# An antibody Fv against an Aha1-like C-terminal domain

The target is an activator of Hsp90 ATPase homologue 1/2-like C-terminal domain-containing protein from an unclassified Gemmatimonadota bacterium, possibly a single domain of it.

Target sequence: MSTRAESDVLVVRRLLPVPRQRVFAAWLDPESLARWMCPGQMTRATAEVDARVGGKFLIVMHHGDLSHEHRGEYLVIEPPSLLSFTWISAATDHQPTVVTVELQERGGGTELTLTHQRLPRARIGAHRSGWTDIVRKLEVELTASK

Starting Fv: VH: QVQLVQSGAEVKKPGSSVKVSCKASGGSVNNFAISWVRQAPGQGLEWMGWIRPLRGWINYAQKFQGRVIITADESSNTAYMELNSLKSEDTAVYYCAKGLRITSGGVTVNLYGIFDIWGQGTMVTVSS VL: DIVLTQTPLSLPVSLGDQASISCRSSQSLLYGIGNTYLHWYLQKPGQSPKLLIYKVSNRASGVPDRFSGSGSGTDFTLKISRVEAEDLGVYFCSQNLLTQPATFGAGTKLELK

In silico complex, binder last:
């Protein structure tokens, strides 16, 4: 039998062709977040951000008339390499979960590692799919702008 | 059209406190962030902190942490700034100011550190 | 804290002149991929400050197009193409780079010769 599937930890990795400083900034900038922080067919987000340790945020992902609120608090802000925050939504059963974003320099680009801890097990698959798509949209955001 | 109207000038003794009011009209104080900025005579502008009343979010400048209390009351549509343990160096005009809201690509964004509407100012004089 | 240095501190002009005011930041105000958090305010005598330009070059509502802002990184300029009497007063640059406390320059007084 395998017990590895019982881990409540999700990991998403992506190599981004931009410096860490730009990747890091996009995670705290409400105008940027509003453009890329929504998965799939959600076409826009709105964001309010108090970008300091202990500061709070609210990100609302919109699909037509439906909206999905995501709120949290910044736990660690260490530019350009480390960001961690709580993540609370209906998709976490309104329980606090923890997202950590680590940025490693890779030949002029960035290796992004997103770790999502304390997710309910039933929610891991949807969040893996969602975060994978969101990080793909982040790459588009960062490479489409000059 | 949002307007911010502040309480009148005050003369205070060192060691006392002052509480300045900032009443909003033409919009709810819950719809934006309110910052407090002061200007000592003949000097520049100094940010003190902000409140986002709908969210219950408050941020104080480190220089004022422990001396300033920023609050808002939705029922009176009024924000307040209280400065304690006054010193002569606190003599200044105190402004409240509204954070800018913009719409970009169909998305509304609150930019808390950009002040598009200011109150008329409240002179606080601290003298021994 | 980020220090903003304005030059000149006093700028005497005649009406109809072009005016140019500089603001230099102690560190880059570029945040992310295109947001630069440098703003300009005008404080007329006896009045509160009024927002003129935000994020380097965006005119606030009701601001005439004779006002323009430019610059990047640490060096920024406010230009007035034809000074009018209503433009006289003190101009402040300001920054609110995310994760930093907001700060203001010391001001540039635009005044008649």

The site spans a helical patch around D29, P30 and E31, a strand running from T43 to D50, the loop bearing R52, and a further strand at K56 to L58. Heavy- and light-chain residues carry the prefixes H: and L:, target residues have none, and numbering is sequential along each chain. All structures and outcomes described here are computational predictions, not measurements.

## Heavy-chain contacts at E48 and E31

The variant H:R52N/H:I102T replaces a CDR-H2 arginine that forms a salt bridge with E48 and a CDR-H3 isoleucine that only grazes E31. It ranks far worse than the starting design, which is retained. H:N52 makes a neutral hydrogen bond to E48, H:T102 remains marginal, and L:I33 loses its packing on R22. The shorter, uncharged asparagine may suit E48 less well, but neither edit is tested alone.

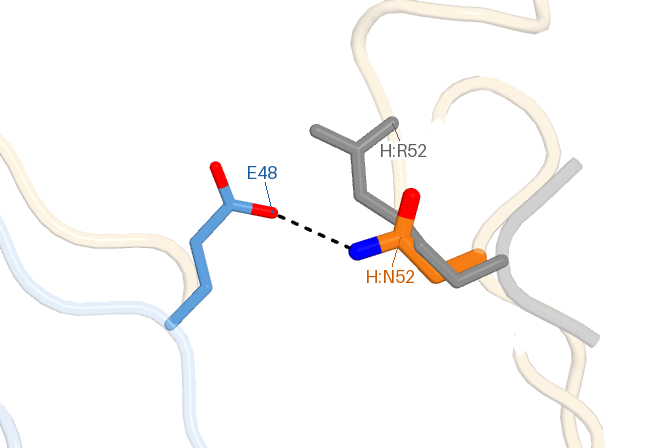
H:R52N beside E48, with the old side chain in gray, the new one in orange and the target in blue. The close-ups each come from a single predicted structure, whose polar contacts are dashed; the description keeps to bonds found in a majority of the models.

H:Y112F removes the hydroxyl from a CDR-H3 tyrosine that hydrogen-bonds to E48. This variant comes out ahead in the prediction and becomes the best design so far. The phenylalanine lies lightly against E48, V49 and D50, and L:N35 gains a hydrogen bond to E31. E48 has other partners, so the hydroxyl may not repay the cost of shedding its water.

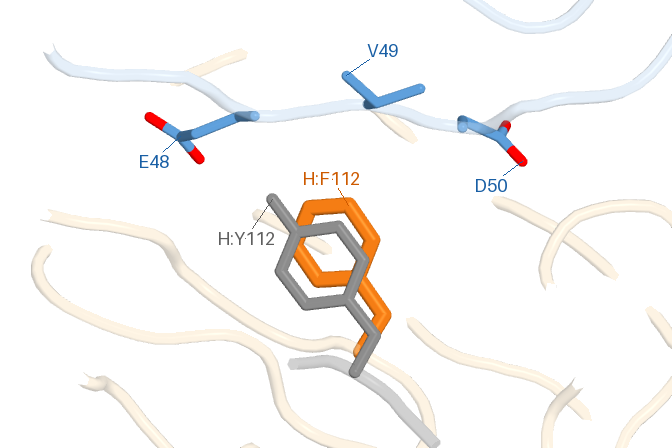
H:Y112F with target residues E48, V49 and D50.

In H:L111Y/L:L98P, the CDR-H3 leucine being replaced just brushes P30, while the CDR-L3 leucine packs against D29 and P30. The pair scores above the best design so far, and both edits are carried forward. H:Y111 hydrogen-bonds to E31, apparently in place of L:N35, and L:P98 makes only light contact. H:T108 gains packing on T46, while L:I33 gains a backbone hydrogen bond to S32 and packing on R35. The loops may be settling into a closer fit, though the credit cannot be divided between the edits.

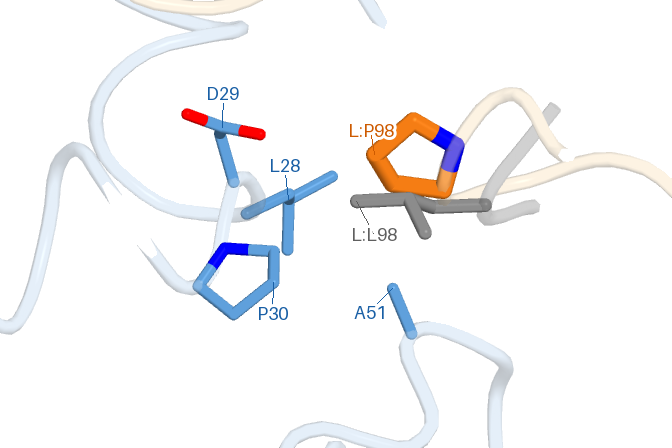
L:L98P with target residues L28, D29, P30 and A51.

H:G106V/H:Y111F alters a CDR-H3 glycine whose backbone pairs with that of A45, along with the tyrosine bonded to E31. The ranking is essentially unchanged, and neither edit is kept. H:V106 preserves the backbone bond and packs on R44, whereas H:F111 hardly reaches P30 and E31. The added packing may offset the lost hydrogen bond, or both may matter little.

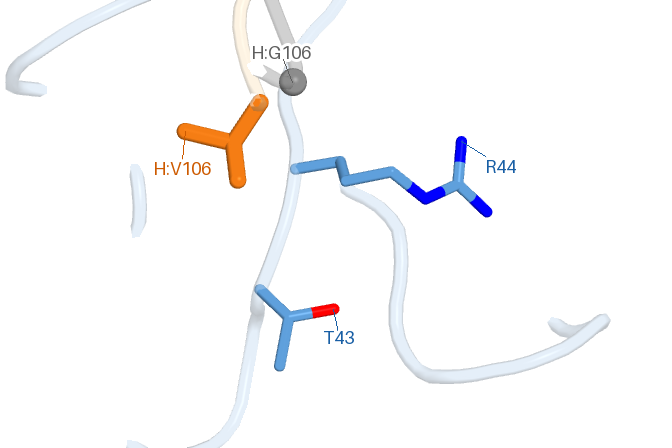
H:G106V with target residues T43 and R44.

## CDR-H2 along the strands and the R52 loop

H:N59Y/L:Y31W enlarges two side chains: an asparagine that hydrogen-bonds to and packs on target R52, and a CDR-L1 tyrosine resting on A25, L28 and D29. The variant ranks worse and is set aside. H:Y59 keeps the packing but loses the hydrogen bond. L:W31 keeps its predecessor's contacts and bonds to the A25 backbone, yet L:I33, L:N35 and L:Y37 all lose packing. The lost bond to R52 or a CDR-L1 displaced by the larger ring could be responsible.

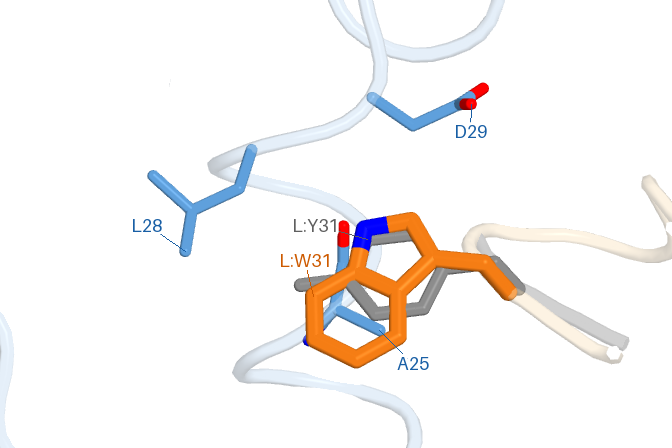
L:Y31W with target residues A25, L28 and D29.

H:N59E, on its own, puts an acid in place of the same asparagine against target R52. It falls far behind the best design so far. The glutamate forms a salt bridge with R52 but also sits close to D50, and H:F112 loses the packing it now has on V49. Repulsion from D50 probably outweighs the new ion pair, a reminder to consider every charge near a position.

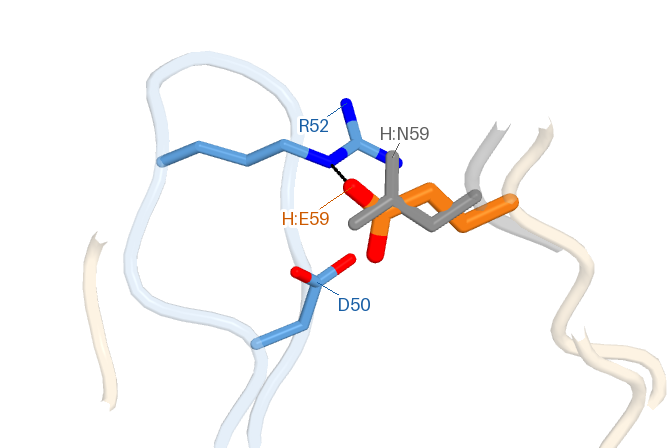
H:N59E with target residues D50 and R52.

H:N59D/H:F112Y places a shorter acid at that R52 contact and restores the hydroxyl to the ring packed on V49. The variant scores far below the best design so far. H:D59 likewise bridges to R52 while approaching D50. H:Y112 regains its hydrogen bond to E48 as H:N110 loses its own. Both edits may contribute, since an acid at H:59 and tyrosine at H:112 have each been disfavored alone.

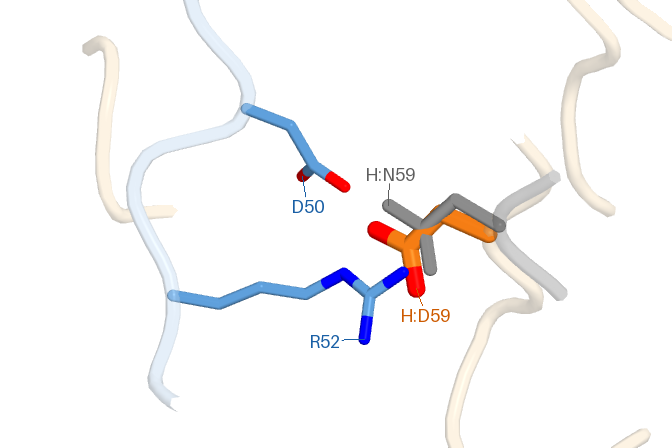
H:N59D with target residues D50 and R52.

H:W57D/H:T108W changes a tryptophan lying across E48, K56, F57 and L58, and a CDR-H3 threonine that packs on T46 and pairs its backbone with A45 and A47. This variant ranks far worse. The prediction finds no reliable placement for it, so new contacts cannot be assigned. Swapping a broad ring for an acid near E48 could be damaging, as could crowding the backbone pairing with a tryptophan.

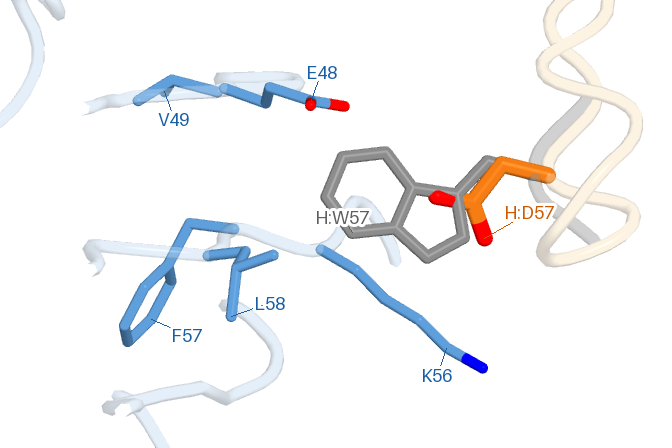
H:W57D, laid onto the earlier design's pose, with target residues E48, V49, K56, F57 and L58.

The single edit H:W50N replaces the tryptophan packed against D50. It comes out far behind in the prediction. The asparagine has no consistent target contact, H:R55 switches from E48 to E69, and H:W57 also leaves E48. New contacts to D50 from H:N59 and H:F112 do not compensate. The large ring probably helps position CDR-H2 as well as covering D50.

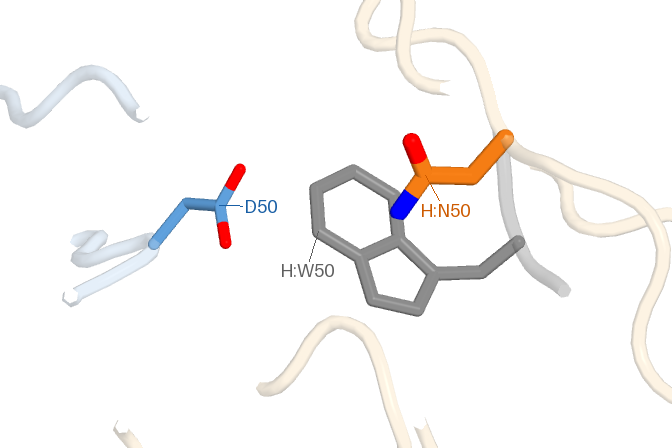
H:W50N with target residue D50.

## The helical patch around P30 and E31

H:V109W/H:F112Y changes the CDR-H3 valine on P30 and E31 together with the phenylalanine on V49. It scores about level with the best design so far and is not adopted. H:W109 extends its packing to A34 and T46, and H:Y112 bonds to E48, but H:G106 and H:T108 lose their backbone bonds to A45. The wider packing may be balanced by weaker backbone pairing and the returning hydroxyl.

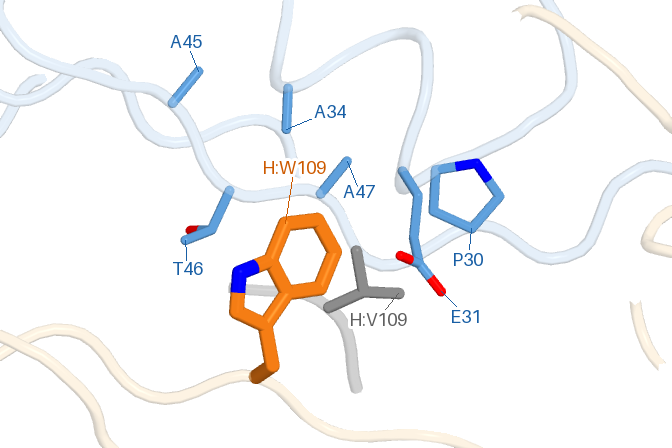
H:V109W with target residues P30, E31, A34, A45, T46 and A47.

L:K55R exchanges the CDR-L2 lysine that forms a salt bridge with E31 for another basic residue. The variant ranks worse and is dropped. Arginine makes the same salt bridge, so the contacts leave the difference unexplained.

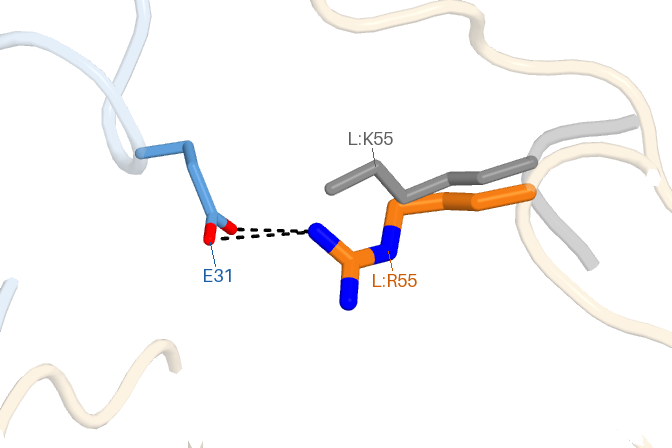
L:K55R with target residue E31.

H:V107G/L:P98L removes a CDR-H3 side chain packed on A34 and R35, and reverts the proline that lightly touches L28, D29, P30 and A51. The pair scores far below the best design so far. L:L98 packs on D29 and P30 again, but H:G107 makes only glancing contact. H:G106 loses its bond to A45, and both H:R55 and H:W57 leave E48. Glycine may loosen the CDR-H3 tip, although the reversion could share the blame.

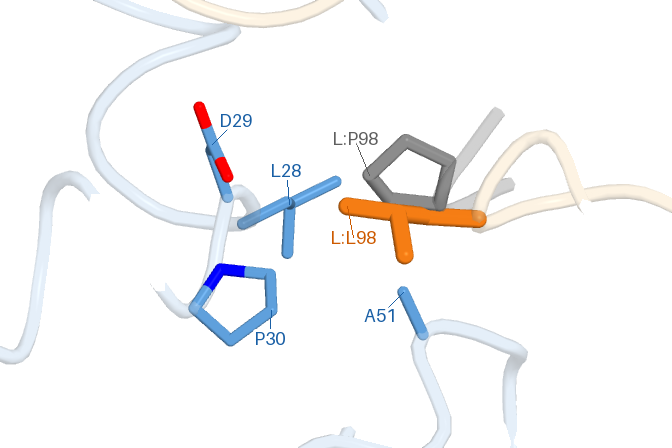
L:P98L with target residues L28, D29, P30 and A51.

## The CDR-H2 arginines and CDR-L1

H:R52H/L:I33L replaces an arginine bridging to E48 and an isoleucine that packs on S32, R35, E141 and L142, with a backbone hydrogen bond to S32. The prediction shows no clear change, and the edits are not kept. H:H52 hydrogen-bonds to E48, while L:L33 trades R35 for A26 and retains the other contacts. Unless the leucine masks a loss, a salt bridge from H:52 seems dispensable, so lost charge alone may not explain the variant containing H:R52N.

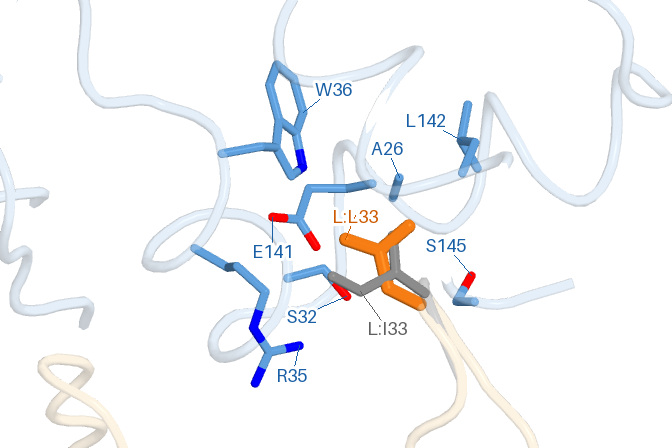
L:I33L with target residues A26, S32, R35, W36, E141, L142 and S145.

H:R55D reverses the charge of the arginine that bridges to E48 and packs on L58. It ranks far worse than the best design so far. The aspartate pairs with R71 instead, and H:R52 ends up near that same positive charge. H:W57 loses its contact with E48, and H:I58 its backbone bond to target R52. The reversal appears to pull CDR-H2 out of position.

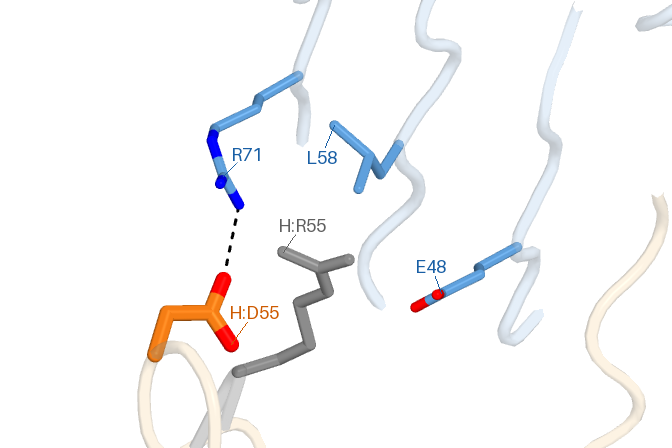
H:R55D with target residues E48, L58 and R71.

## The resulting interface

The best design overall carries H:L111Y/H:Y112F/L:L98P. It ranks far better than the starting design, and its interface is predicted with confidence.

Final Fv: VH: QVQLVQSGAEVKKPGSSVKVSCKASGGSVNNFAISWVRQAPGQGLEWMGWIRPLRGWINYAQKFQGRVIITADESSNTAYMELNSLKSEDTAVYYCAKGLRITSGGVTVNYFGIFDIWGQGTMVTVSS VL: DIVLTQTPLSLPVSLGDQASISCRSSQSLLYGIGNTYLHWYLQKPGQSPKLLIYKVSNRASGVPDRFSGSGSGTDFTLKISRVEAEDLGVYFCSQNLPTQPATFGAGTKLELK

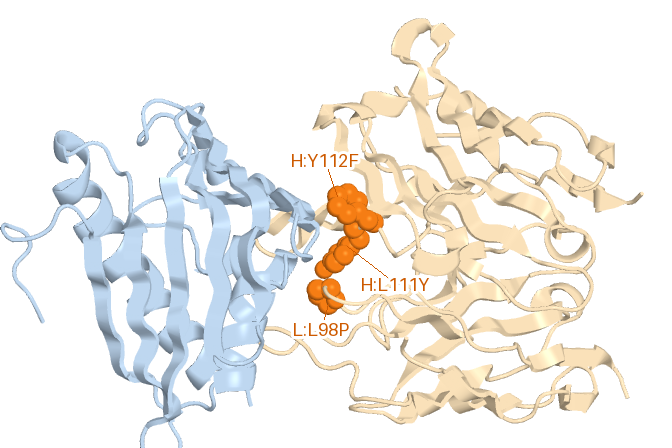
The whole final complex, with the target in pale blue, the binder in pale orange and side chains that differ from the start as orange spheres.

The predictions favor a binder that meets the target's acids with basic or hydrogen-bonding side chains. E48 is served by H:R55 and H:R52, where histidine may also do. E31 is served by H:Y111 and L:K55, with lysine preferred to arginine, and D29 by L:N35 and L:Y37. Between D50 and R52, the neutral amide of H:N59 is favored.

Aromatic rings supply much of the modelled packing: H:W50 on D50, H:W57 across E48 and K56 to L58, H:F112 on V49 and L:Y31 on the helical patch. CDR-H3 pairs its backbone with A45 and A47, supported by compact valines at H:107 and H:109. An aliphatic residue suits L:33, and proline at L:98 is favored in combination with H:Y111.

The predictions argue against acids at H:55 or H:59, a small polar replacement for H:W50 and, less firmly, a hydroxyl at H:112. Paired edits also suggest caution about stripping H:W57 or H:V107, or adding bulk at H:108 or L:31. A new salt bridge is not expected to help when it brings like charges together or displaces neighboring contacts.